Interviewer: The site includes the methionine that begins the target chain. The target is the ribosomal processing cysteine protease Prp from Eubacteriales: MITVTVFNKNNKIVGVQLEGHAEFGRRGRDIVCSAVSILYINLVNSLENFTDDEKELNGDKKINFQNVILKSMPSDKAELLFQSFLLGITTIEEKYGRKYILILNQEV

The binder is a nanobody, numbered sequentially rather than by an antibody scheme, and starts as: QVQLQESGGGLVQAGGSLRLSCAASGNTFDNFVNGWYRQAPGKEREFVAGIKRGATDYADSVKGRFTISRDNAKNTVYLQMNSLKPEDTAVYYCAAFDLDTGEDYWGQGTQVTVSS

Backbone model:
Amino acid sequence: MITVTVFNKNNKIVGVQLEGHAEFGRRGRDIVCSAVSILYINLVNSLENFTDDEKELNGDKKINFQNVILKSMPSDKAELLFQSFLLGITTIEEKYGRKYILILNQEV
Amino acid sequence: QVQLQESGGGLVQAGGSLRLSCAASGNTFDNFVNGWYRQAPGKEREFVAGIKRGATDYADSVKGRFTISRDNAKNTVYLQMNSLKPEDTAVYYCAAFDLDTGEDYWGQGTQVTVSS
């Protein structure tokens, strides 16, 4: 299973966190893991190239952990990029099921 | 190695409440997600609620009525079910997902029946 934690503050997304992995060699789980990873990479690259929002990037491959967290409330551009990312993740969740990918919400 | 046991199922009238418990034997404190799933007769198993630490999610059909929680001291996950409807009738399963290994663990299920 992969979890995507959405960090919310004042009804805005201020960060996202990926944890977990699919089993190696299982086609359905490998596809989900790859799709989530490219959406995350695109989110981080877009935040860096298209916004001036200050952010913290963390990762640890040993525990299958990555996050991006804004240091302040999101700009309109950053909010749009988070919403676009979440739309992609929700589509994967609906297609493959909440056994393989789960979106979690946390207030900060 | 994790073993899960559900309890608290039963028969209840529509509009009533039940609290399901899922007791875990073994370590479920590390990098785990806990969840509740349900299966009605003739239907596929569906997601109900999930929790990792303080982060949660719910199926749209149960939002505002069900609450998932975890007691770390008791190594137990709860599902508080309020405003129950006949369509909530199912076998409820607790699950634990190890995010480090990809292993998943399932309980045997507890029957919940909601009468009109």

How does it sit?

Designer: All structures and outcomes here are computed, not measured. Binder V33, F97 and L99 gather around that methionine, M1, while CDR2 lies along target residues I103 to N105.

Interviewer: What does D57P/T101S do?

Designer: It is predicted to bind far worse, with no reliable placement. In the parent sequence, D57 rests against target I103 and L104, and T101 grazes H21. Proline may distort the backbone beside binder T56, which hydrogen-bonds to target N105, though either replacement could be responsible.

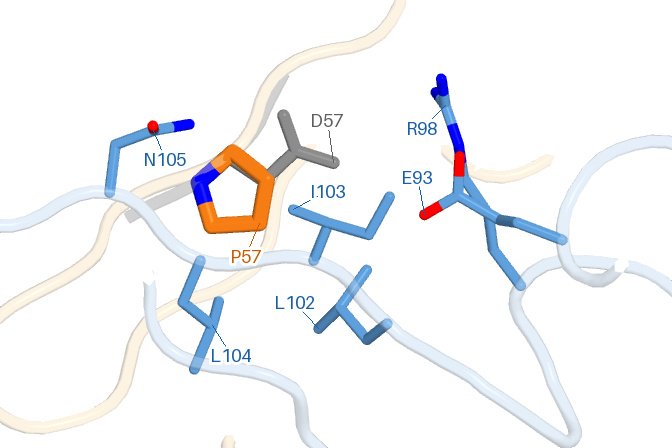
D57P overlaid on the earlier pose near target I103 and L104, with the old side chain gray, the new orange and target residues blue. In every panel, a dashed line is a polar contact in that particular model; only those that persist from model to model count as bonds in the text.

Interviewer: And A55D/D104R?

Designer: This mutant ranks far lower and has no dependable pose. A55 touches target L104, a greasy neighbor that may disfavor aspartate. Binder D104 only brushes target K99, but arginine could repel that lysine.

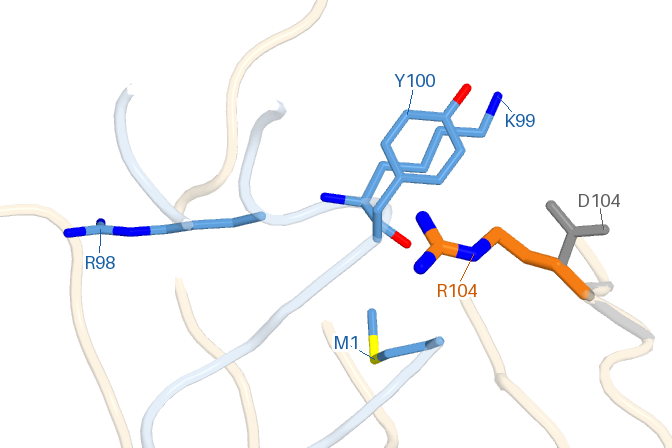
D104R overlaid on the earlier pose near target R98 and K99.

Interviewer: How about Y58L/F97Y?

Designer: Predicted binding is essentially unchanged. Tyrosine keeps F97's contact with target M1 and adds a hydrogen bond to its backbone. Meanwhile, position 58 loses its faint touch on target R98, and binder Y37 loses its hydrogen bond to R98's backbone. Gains and losses may cancel.

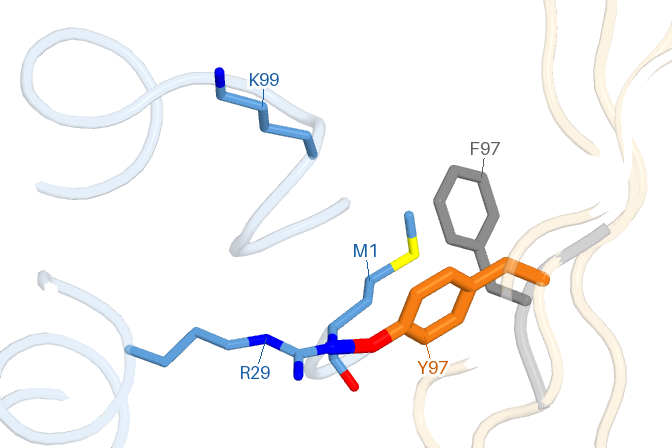
F97Y with target M1, R29 and K99.

Interviewer: What of V33W/F97Y?

Designer: The pair is expected to hurt badly, and the binder finds no settled position. Both original residues touch target M1. Since Y97 is tolerated alongside L58, the bulky tryptophan is the likelier problem.

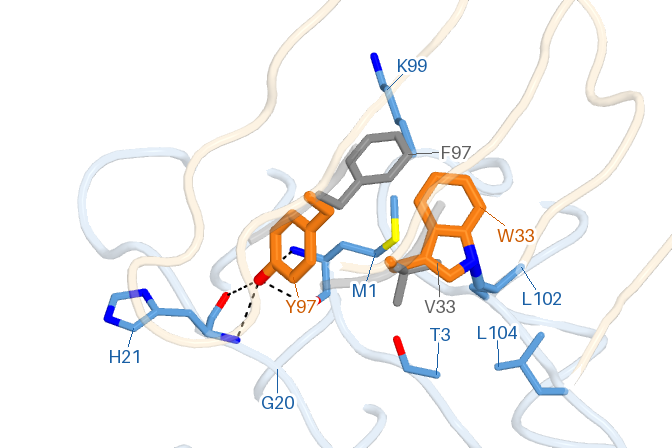
V33W/F97Y near target M1, T3 and L104.

Interviewer: And V33I alone?

Designer: Predicted binding is sharply reduced, again without a trustworthy pose. Isoleucine adds just one carbon, suggesting that valine has very little spare room against target M1.

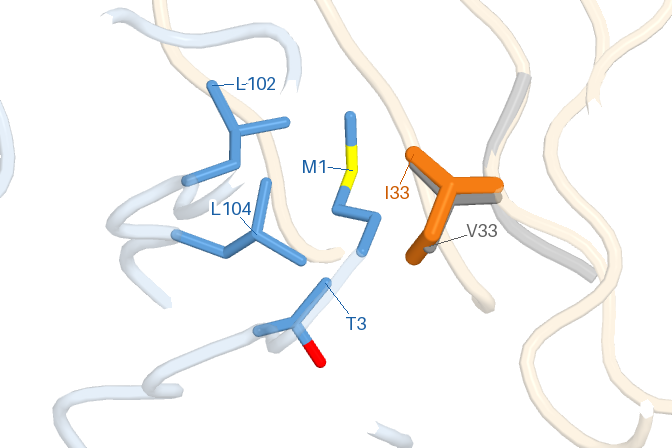
V33I near target M1, T3, L102 and L104.

Interviewer: What happens with R53M/D100S?

Designer: It ranks about level. R53's marginal contact with target E19 disappears. Position 100 gives up a backbone hydrogen bond to target H21 and only skims N64, while binder Y58's backbone gains one to target R98. The parent sequence stays.

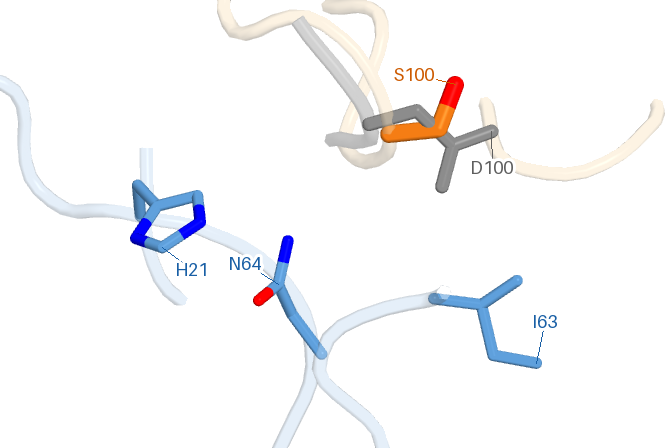
D100S with target H21, I63 and N64.

Interviewer: And Y58R/G102R?

Designer: That mutant is predicted to bind worse. Where glycine hardly reaches the target, R102 hydrogen-bonds to H21 and forms a salt bridge with E23. But R58 has no lasting contact, binder Y37 loses its bond to target R98, and L99 leaves target T3. Attractive new contacts need not improve the whole interface.

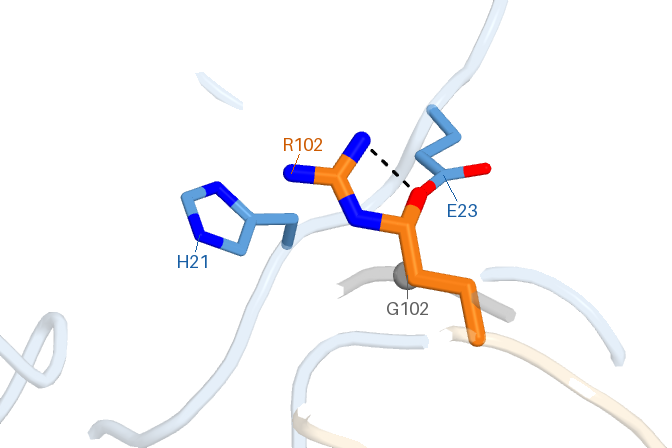
G102R with target H21 and E23.

Interviewer: What about K52L?

Designer: It ranks higher and becomes the parent sequence. The CDR2 lysine's salt bridge with target E19 gives way to leucine lying against T3 and L104, although binder L99 loses contact with M1 and T3. Covering this partly hydrophobic strand surface is probably worth more than the charge pair.

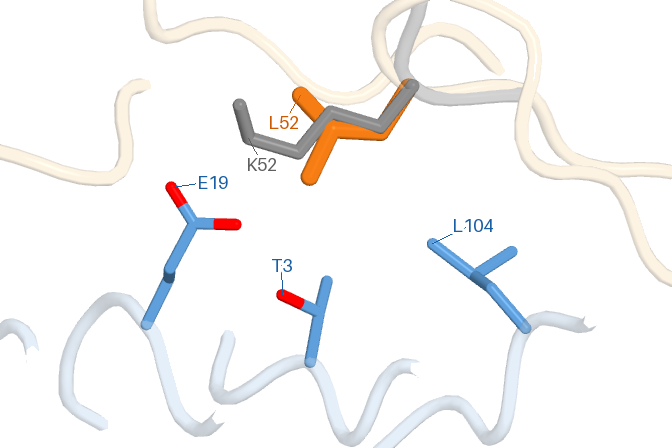
K52L with target T3, E19 and L104.

Interviewer: How does N34M/D104E fare?

Designer: Predicted binding holds steady, so neither is kept. Position 34 makes no consistent target contact either way. Glutamate preserves the salt bridge that D104 makes with target K99 in this parent sequence, and binder L99 regains T3 without evident benefit.

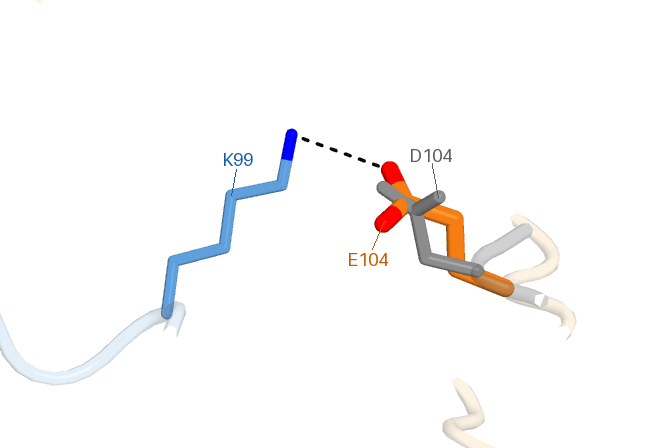
D104E with target K99.

Interviewer: And T28I/G54E?

Designer: Predicted binding is improved, and both carry forward. Glycine 54 has no regular target contact, whereas glutamate reaches target Q106 and hydrogen-bonds to it, as a carboxylate can with an amide. Position 28, in CDR1, stays off the target. E54 is the more visible explanation, but it is not tested alone.

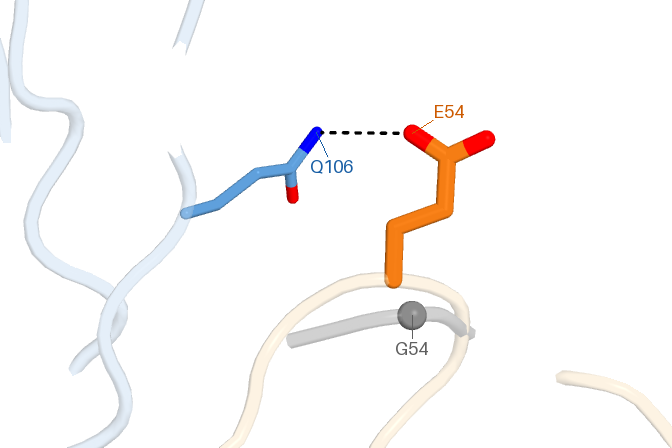
G54E with target Q106.

Interviewer: What does L52K/D57N give?

Designer: It ranks lower. Lysine recovers target E19 at the expense of leucine's contacts with T3 and L104, and binder L99 returns to M1 and T3. N57 hydrogen-bonds to target I103's backbone and removes a negative charge near E93, but sacrifices the salt bridge D57 now makes with R98. Losing leucine plausibly contributes, given K52L alone.

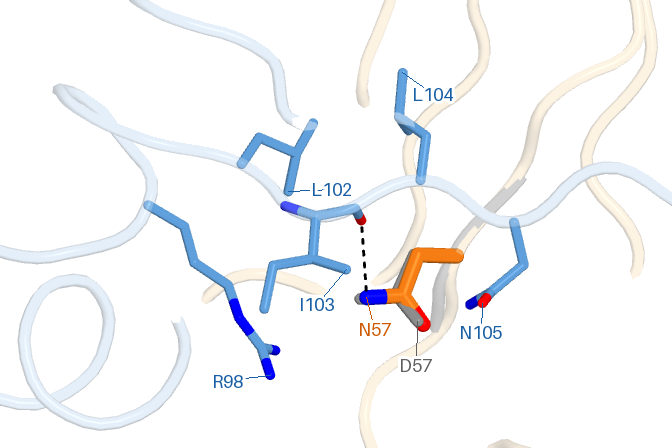
D57N with target R98, I103 and L104.

Interviewer: How about D57G/E103D?

Designer: This is expected to help, and it becomes the parent sequence. Glycine only grazes target I103 and L104, and the R98 salt bridge goes. Binder Y37 also loses its bond to R98, and binder D104 and W106 leave target K99. Position 103 has no persistent contact before or after. Relief from target E93's like charge, or a freer backbone, might help, but the contacts do not really explain the gain.

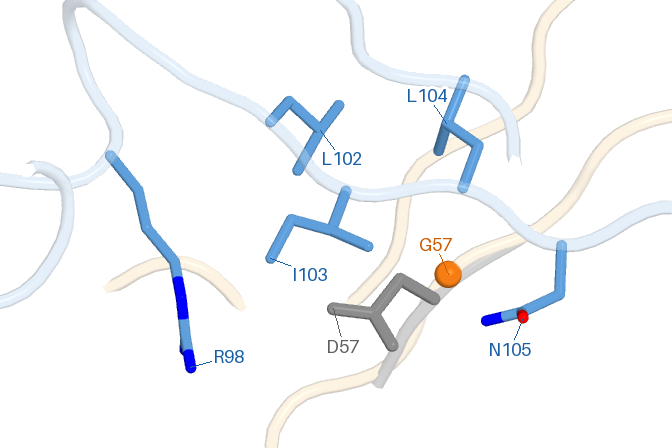
D57G with target R98, I103 and L104.

Interviewer: And D104E by itself?

Designer: Predicted binding is about the same. Neither acid holds a target contact now, so the extra length seems immaterial, and D104 stays.

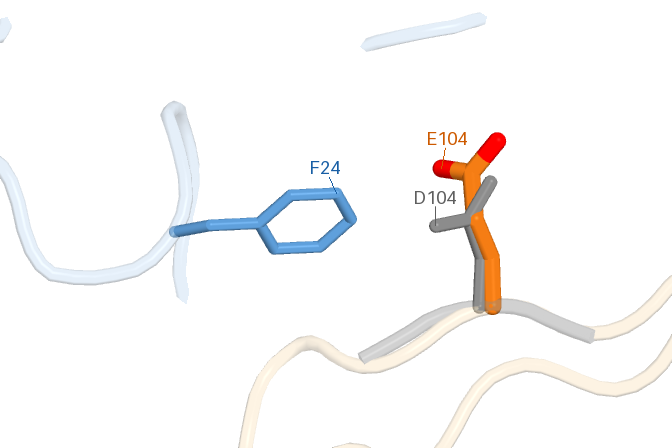
D104E with target F24.

Interviewer: What of G57P/F97Y?

Designer: It ranks much lower, with no credible pose. G57 lightly touches target I103 and L104, and F97 meets M1. Both mutants with proline at 57 lose their placement, which points to backbone restriction, though neither isolates it.

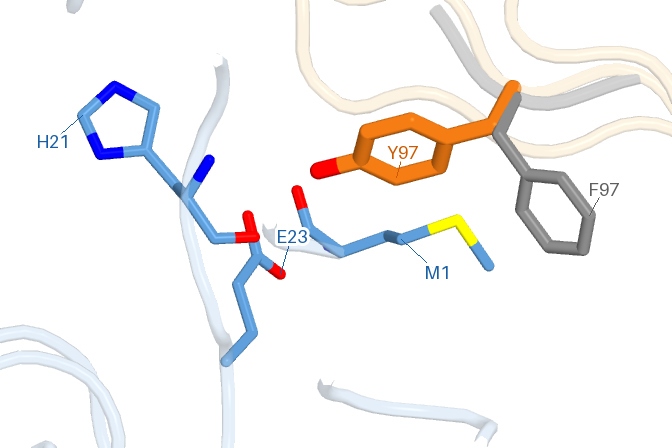
F97Y overlaid on the earlier pose near target M1, H21 and E23.

Interviewer: And R53N/A55H?

Designer: Predicted binding is greatly reduced, and the placement becomes uncertain. In this parent sequence, R53 forms a salt bridge with target E19, which neutral asparagine cannot reproduce. Histidine may also be too large for alanine's spot against target L104.

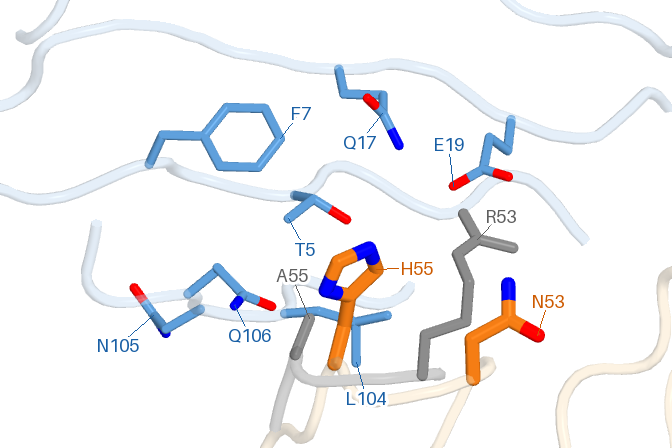
R53N/A55H near target E19, L104 and Q106.

Interviewer: What about V33L/A55I?

Designer: The mutant is predicted to bind much worse and lacks a convincing pose. Both replacements stay hydrophobic but enlarge residues that already touch the target, at M1 and L104 respectively. Crowding at either is plausible.

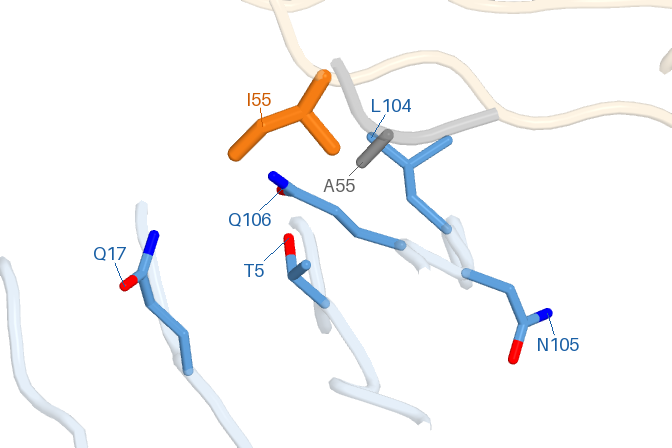
A55I near target T5, Q17 and L104.

Interviewer: And F97L?

Designer: It is expected to hurt. Leucine still meets target M1, while binder L99 shifts from target G20 to E19. A broad aromatic ring probably covers the methionine better, which also fits tyrosine being tolerated in Y58L/F97Y.

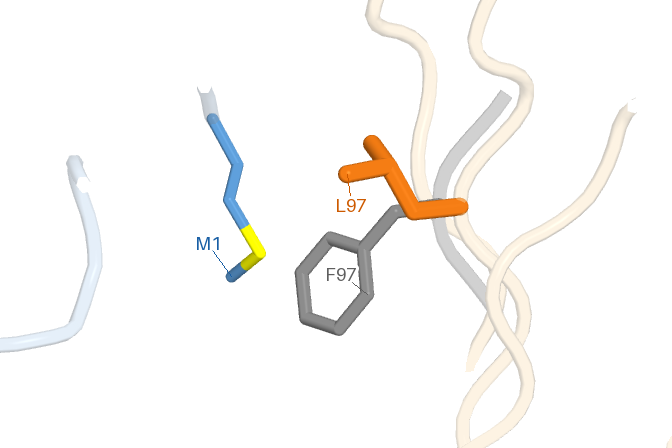
F97L with target M1.

Interviewer: Which design ranks highest overall?

Designer: The one carrying T28I/K52L/G54E/D57G/E103D. It ranks far above the start, with a confidently predicted interface: QVQLQESGGGLVQAGGSLRLSCAASGNIFDNFVNGWYRQAPGKEREFVAGILREATGYADSVKGRFTISRDNAKNTVYLQMNSLKPEDTAVYYCAAFDLDTGDDYWGQGTQVTVSS

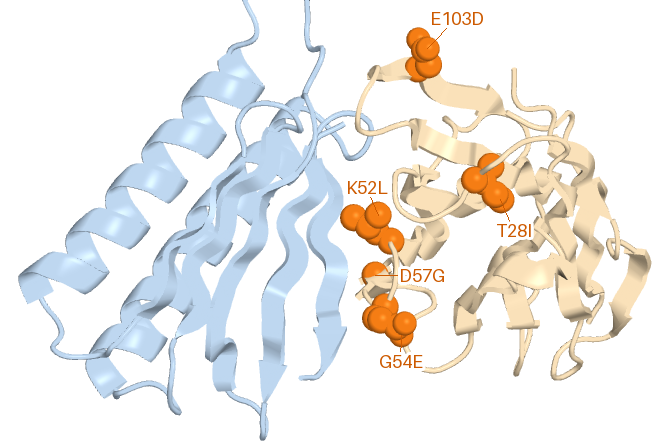
The final complex, target pale blue and binder pale orange, with side chains that differ from the start as orange spheres.

Interviewer: So what does this target want from a binder?

Designer: The predictions favor valine at 33 and an aromatic ring at 97 around target M1, with binder L99 against G20. Along the target's strands, they favor leucine at 52 over T3 and L104, a small alanine at 55 beside L104, and T56 paired backbone to backbone with N105. Binder R53 pairs with target E19, E54 reaches Q106, and framework F47 rests against R98 and L102. Glycine at 57 suits the best design, though its own contribution is not isolated.

They argue against enlarging 33 or putting leucine at 97 and, less directly, against larger side chains at 55 or proline at 57. Close fit around target M1 and L104 appears to matter more than collecting salt bridges.